Nanobody variants against a universal stress protein family protein

Target, a universal stress protein family protein from Cytophagaceae: MKTAFYATDCSVDSALALRRWQTANPNESLRLTILHSYDLDDSLALTRETYRAAKQQAKARLDQWLEMLTQSWAGELNPETLLASPELAITMHLLLRSYDFLLLDEQVISETILHQTKVKVCRLTDHELCLLTI

Starting nanobody, numbered sequentially along the chain: QVQLQESGGGLVQPGGSLRLSCAASGFISNIYIESWVRQAPGEGREWVSFIFVVEGDTYYADSVKGRFTIARDNVKNTLYLLMDSLKSDDTAVYYCAKFKRRSPKLDFEYWGQGTQVTVSS

Computed backbone of the complex, before any changes:
């Protein structure tokens, strides 16, 4: 089963982009890790209490966002949350796990990291969509 | 300037165990993630493990999962890497590294000097 990673901001535009990509790439054996990277309000200190509250809120937001996808997604979905910038979260996952594909919106990831991990990058904002079978 | 110092490296046979420690020369506020990174001769850096300081969540590279354990002693403010079932492929210099929540890239603000781990028969 091929594996992919996508970091979402849980926006409608993010869901639409992912759906467009899926329509162009109907792969029933794809395992997609979807990560919602979140942060704390600048006014809050990072404590166990503020972390747990923020994580719970992020998880609820991701669950709600996933409802826009689940009716049409044919493969596995593995939702995760991480208190990090999108770029940091992507980099940590690429360094610690193996993925066949990285689906990107506007994030910029170090070329050195992409080269080291040999992941195939598919930008969802490009005019020409990346096809899994090619 | 605060510096990190690793210890506990050495020469072991395959299947052996080691415990690495990382101590800081002073207090560092707002550290969010602590990690172990290794570098074998002639190779790039390989991130081995992360621990989130506040909640204690841990993450491991697939190459070490089930064999290595990252841990903190919050009282001593010391980071550990417990390494079991060591293989020759684990031979490297091991560094601890720490960074704050909003680091703009994976450039750790605090790096240790490194400790050599050598696994050979």
């Amino acid at each position: 089963m091929k594996t992919a990673f996508y970091a979402t901001d849980c926006s409608v535009d993010s869901a639409l982009a992912l759906r467009r990509w899926q329509t162009a790439n109907p792969n029933e054996s794809l395992r997609l890790t979807i990560l919602h990277s979140y942060d704390l309000d600048d006014s809050l200190a990072l404590t166990r209490e503020t972390y747990r509250a923020a994580k719970q809120q992020a998880k609820a937001r991701l669950d709600q966002w996933l409802e826009m996808l689940t009716q049409s997604w044919a493969g596995e979905l593995n939702p995760e949350t991480l208190l990090a910038s999108p770029e940091l979260a992507i980099t940590m996952h690429l360094l610690l796990r193996s993925y066949d594909f990285l689906l990107l919106d506007e994030q910029v990831i170090s070329e050195t990291i992409l080269h080291q991990t040999k992941v195939k990058v598919c930008r969802l904002t490009d005019h020409e969509l990346c096809l899994l079978t090619i | 300037q605060v510096q990190l110092q690793e210890s506990g490296g050495g020469l072991v046979q395959p299947g052996g165990s080691l415990r690495l420690s990382c101590a800081a020369s002073g207090f560092i506020s707002n550290i969010y993630i602590e990690s172990w990174v290794r570098q074998a001769p002639g190779e790039g850096r390989e991130w081995v493990s992360f621990i989130f300081v506040v909640e204690g969540d841990t993450y491991y590279a697939d190459s070490v999962k089930g064999r290595f354990t990252i841990a903190r002693d919050n009282v001593k403010n010391t980071l550990y890497l417990l390494m079991d079932s060591l293989k020759s492929d684990d031979t490297a210099v091991y560094y601890c590294a720490k960074f704050k929540r909003r680091s703009p890239k994976l450039d750790f603000e605090y790096w240790g000097q490194g400790t050599q781990v050598t696994v050979s028969s």

All structures and binding outcomes here are computed predictions, with no experimental measurements behind them.

1. The first design put methionine in place of Arg101 in the nanobody's CDR3, and it ranked about level with the starting sequence. Arginine had formed a salt bridge with target Asp39, whereas methionine lay against target Leu40 and Leu46. The new hydrophobic contact may have roughly paid for the lost charge pair. The starting sequence remained the parent, meaning the best design so far and the base for the next change.

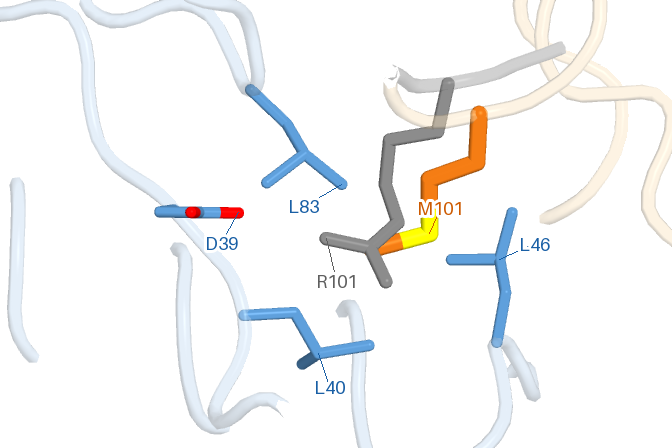
Methionine (orange) in place of binder Arg101 (gray), with target Asp39, Leu40, Leu46 and Leu83 in blue. Each close-up shows one of several predicted models, with close polar atoms joined by dashes; the discussion ignores those that don't recur across predictions.

2. With aspartate in place of Val54 in CDR2, predicted affinity was lower than the parent's. Valine had rested against target Leu46, Thr47 and Arg48, while the aspartate could not be placed reliably. A carboxylate is costly to pull out of water, so it probably made a poor substitute for a small nonpolar group, even with a target arginine nearby. Val54 stayed.

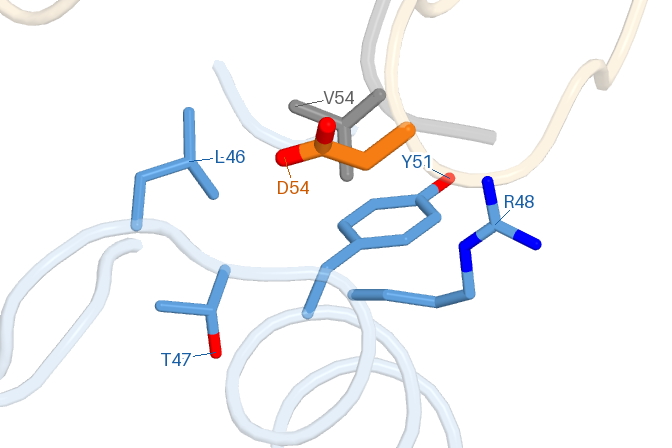
Aspartate in place of binder Val54, shown with target Leu46, Thr47, Arg48 and Tyr51.

3. Methionine in place of Tyr32 in CDR1 was predicted to destabilize the complex. The tyrosine had touched target Leu46 and Leu83 and hydrogen-bonded to the backbone of Leu83. Methionine's modelled position was uncertain, which suggests that a flexible chain did not reproduce the fit of the rigid ring. The change was dropped.

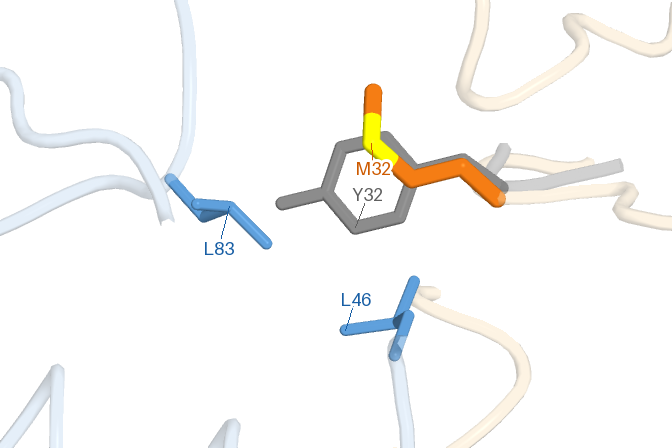
Methionine in place of binder Tyr32, with target Leu46 and Leu83.

4. Isoleucine in place of Tyr32 left predicted affinity essentially unchanged. It kept the packing against target Leu46 and Leu83 but gave up the hydrogen bond, while a backbone hydrogen bond appeared between binder Ser103 and target Ser85. The tyrosine's bond therefore seemed dispensable here, perhaps because the packing survived and the new bond compensated. The parent kept Tyr32.

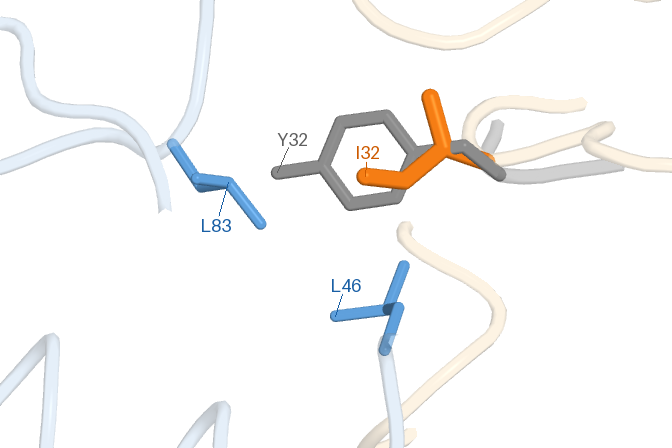
Isoleucine in place of binder Tyr32, with target Leu46 and Leu83.

5. Proline in place of Lys105 in CDR3 gave a predicted gain. Lysine had made no lasting contact with the target, but proline sat against Glu87 and Leu88 on a target helix, and the neighboring binder Leu106 picked up target Leu95. Proline offers a compact nonpolar ring and restricts the backbone, so it may have both added contact and steadied the loop. This design became the parent.

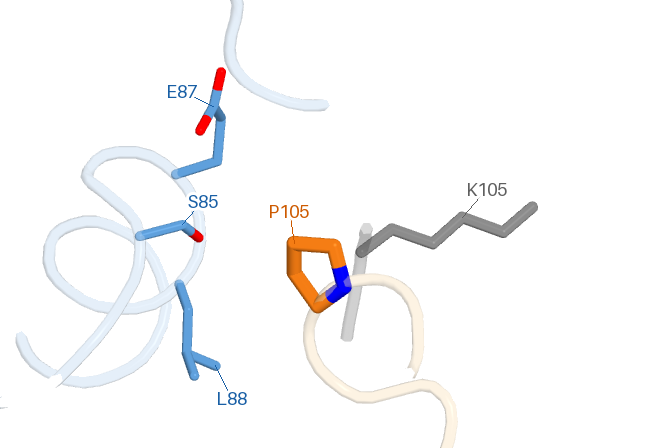
Proline in place of binder Lys105, shown with target Ser85, Glu87 and Leu88.

6. The design with valine in place of Leu106 in CDR3 ranked worse than the new parent. Leucine had reached Thr91 and Leu95 along the target helix, whereas valine had no well-defined placement. Valine is also hydrophobic, but it is shorter and branches closer to the backbone, so it probably could not span the same distance. Leu106 was retained.

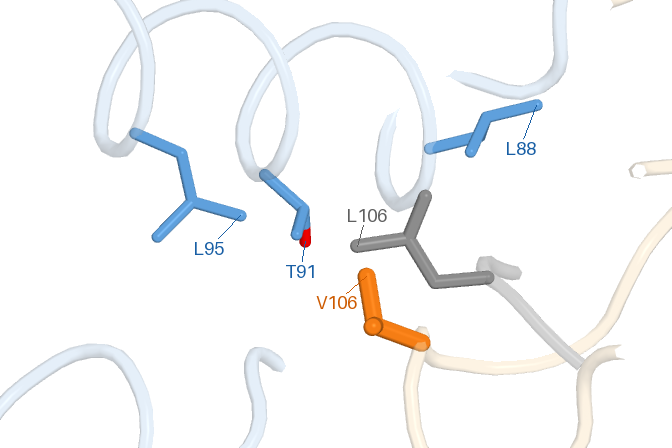
Valine in place of binder Leu106, with target Leu88, Thr91 and Leu95.

7. Glutamate in place of Tyr59 in CDR2 brought a predicted loss. The ring's contact with target Leu82 gave way to a salt bridge with target Arg97. Elsewhere, binder Ile33 and Trp47 gained contact with target Met92, while binder Leu106 lost target Leu95. Charge pairs must compete with water, and this one apparently did not make up for the hydrophobic packing surrendered. Tyr59 stayed.

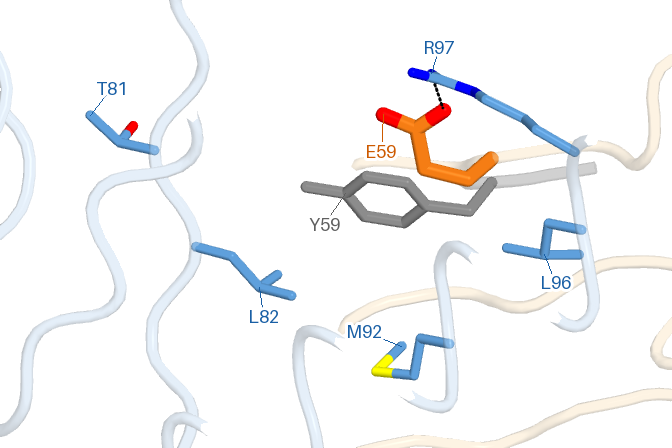
Glutamate in place of binder Tyr59, with target residues including Leu82, Met92 and Arg97.

8. With tyrosine in place of Pro105, the design ranked worse. Proline had fitted against target Glu87 and Leu88, and no dependable position emerged for tyrosine. Since lysine had also ranked below proline, the site seemed to prefer compactness or a constrained backbone to a longer side chain, though these designs could not separate the two effects. Pro105 was kept.

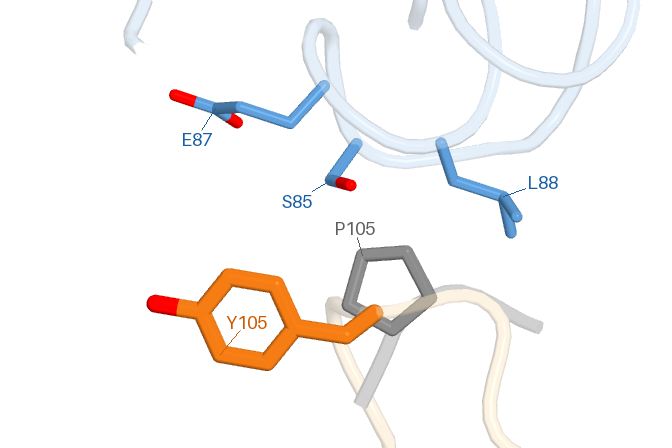
Tyrosine in place of binder Pro105, shown with target Ser85, Glu87 and Leu88.

9. Glycine in place of Phe52 in CDR2 lowered predicted affinity. In the parent, the phenyl ring lay against target Leu82 and Met92; where the glycine would sit was unclear. Removing the side chain took away nonpolar surface and may also have loosened the loop carrying binder Val54, Glu55 and Asp57. The parent was unchanged.

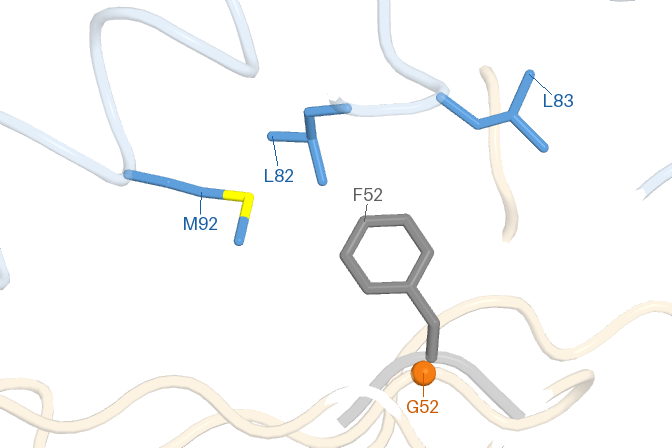
Glycine in place of binder Phe52, with target Leu82, Leu83 and Met92.

10. Leucine in place of Ile33 in CDR1 was predicted to stabilize the complex. Isoleucine had only grazed target Leu88 and Met92, whereas leucine made fuller contact with Met92. Binder Phe52 also shifted its contact from target Met92 to Leu83. Leucine and isoleucine are the same size, so the benefit probably came from shape, with the branch farther from the backbone fitting the methionine better. Leu33 joined Pro105 in the parent.

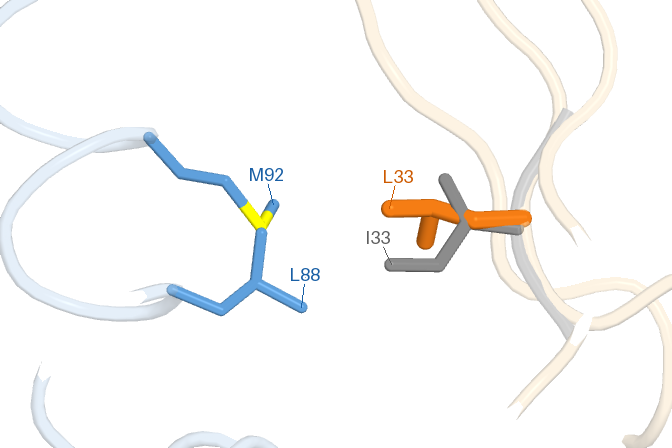
Leucine in place of binder Ile33, with target Leu88 and Met92.

11. The design with isoleucine in place of Phe52 ranked better than its parent. Phenylalanine had contacted target Leu82 and Leu83, while isoleucine leaned on target Tyr51 instead. Binder Val54 also gained contact with Tyr51, and binder Arg101 and Arg102 formed hydrogen bonds to the backbone of target Leu40. Taken with the glycine result, this suggested that position 52 needed hydrophobic bulk but not an aromatic ring, although the adjustments elsewhere may have contributed. Ile52 was carried forward.

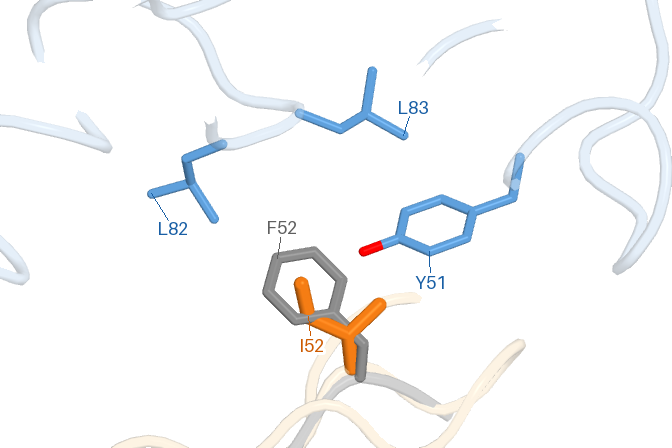
Isoleucine in place of binder Phe52, shown with target Tyr51, Leu82 and Leu83.

12. Histidine in place of Tyr32 produced a predicted loss. Like tyrosine, histidine lay against target Leu83 and hydrogen-bonded to its backbone, so the local contacts did not explain the result. Farther away, binder Asp62 and Arg101 lost their hydrogen bonds to the backbone of target Ser98 and Leu40, respectively. Those losses, or the smaller and more polar ring, may have mattered. Tyr32 remained.

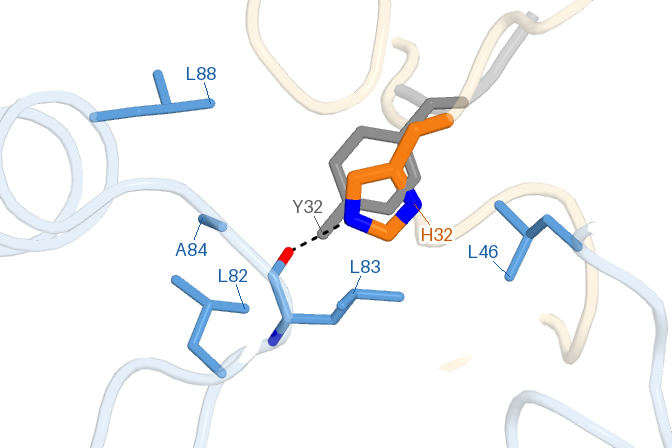
Histidine in place of binder Tyr32, with target residues including Leu46, Leu83 and Leu88.

13. With lysine in place of Tyr59, predicted affinity was far lower. Lysine exchanged the packing against target Leu82 for a salt bridge with target Glu80, and its positive charge sat close to that of target Arg97. Binder Trp47 and Arg101 gained some packing, but binder Leu106 lost target Leu95, and binder Asp62 and Arg101 again lost their hydrogen bonds to target Ser98 and Leu40. Both charges had now fared worse than tyrosine, pointing to the value of the Leu82 contact, and repulsion may explain why lysine cost more. The change was discarded.

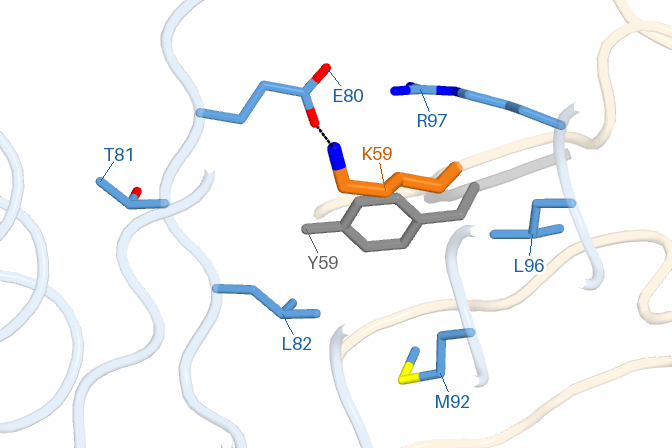
Lysine in place of binder Tyr59, with target residues including Glu80, Leu82 and Arg97.

14. Methionine in place of Phe99 in CDR3 raised predicted affinity. Phenylalanine had pressed against target Leu88, which methionine only brushed, and binder Tyr32 now reached that leucine. Meanwhile, binder Ile52 lost contact with target Tyr51, and binder Arg101 lost its hydrogen bond to target Leu40. The slimmer side chain may have made room for Tyr32, but the contacts alone did not clearly account for the outcome. This design became the parent.

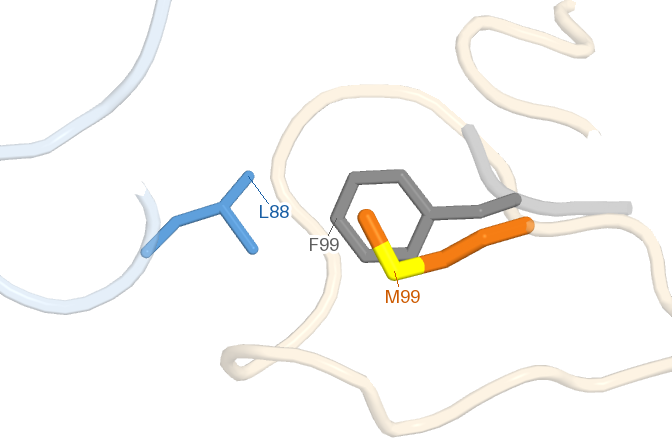
Methionine in place of binder Phe99, shown with target Leu88.

15. Glycine in place of Tyr32 ranked worse than the parent. Tyrosine had lain against target Leu83 and Leu88 and hydrogen-bonded to the Leu83 backbone, whereas glycine made no consistent contact. Binder Met99 settled more fully against Leu88, apparently without replacing what the ring had supplied. Tyr32 was kept.

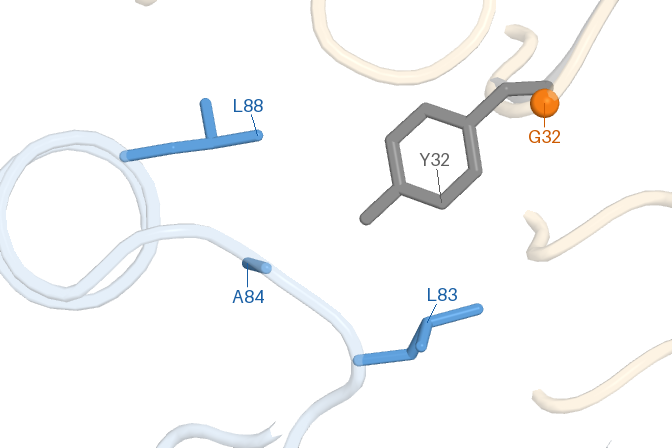
Glycine in place of binder Tyr32, with target Leu83, Ala84 and Leu88.

The best design overall was design 14, which carried leucine in place of Ile33, isoleucine in place of Phe52, methionine in place of Phe99 and proline in place of Lys105. It ranked far better than the starting nanobody, and its interface was predicted with confidence.

Its sequence: QVQLQESGGGLVQPGGSLRLSCAASGFISNIYLESWVRQAPGEGREWVSFIIVVEGDTYYADSVKGRFTIARDNVKNTLYLLMDSLKSDDTAVYYCAKMKRRSPPLDFEYWGQGTQVTVSS

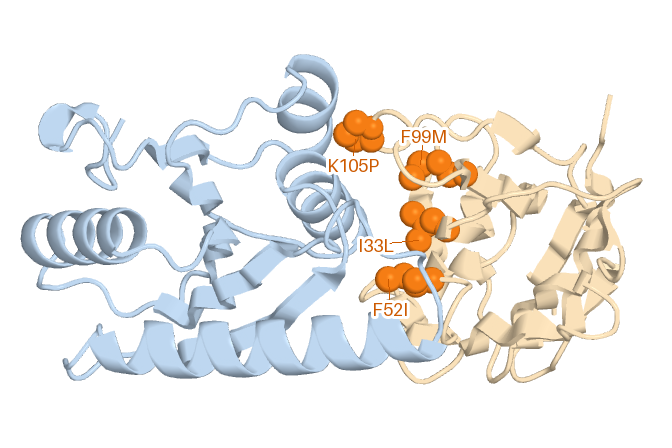
The whole final complex, with the target in pale blue, the binder in pale orange and the side chains that differ from the start as orange spheres.

For this target, the predictions favored well-fitted nonpolar side chains along the helix bearing Leu88, Thr91, Met92, Leu95 and Leu96. On the binder, that meant proline at 105 and leucines at 33 and 106, while methionine was preferred to phenylalanine at 99. Binder Trp47, Phe50 and Ala61 also covered this helix but were never varied.

At target Leu82 and Leu83, the predictions favored keeping binder Tyr59 and Tyr32. Position 32 seemed to suit a fairly rigid, largely hydrophobic side chain, since isoleucine matched tyrosine in the starting background while methionine, histidine and glycine each fell short of their parents. Near target Leu46 and Tyr51, the favored binder residues were the branched, nonpolar Ile52 and Val54.

Charge pairs completed the modelled interface: binder Glu55 with target Arg52, binder Asp57 with target Lys55, and binder Arg101 and Arg102 with the target loop carrying Asp39 and Asp42. Of these, only Arg101 was changed, and methionine did about as well. The predictions argued against trading hydrophobic contact for charge at binder positions 54 and 59, even where a salt bridge formed, and against glycine at 32 or 52, a shorter side chain at 106, or a bulky aromatic ring at 105.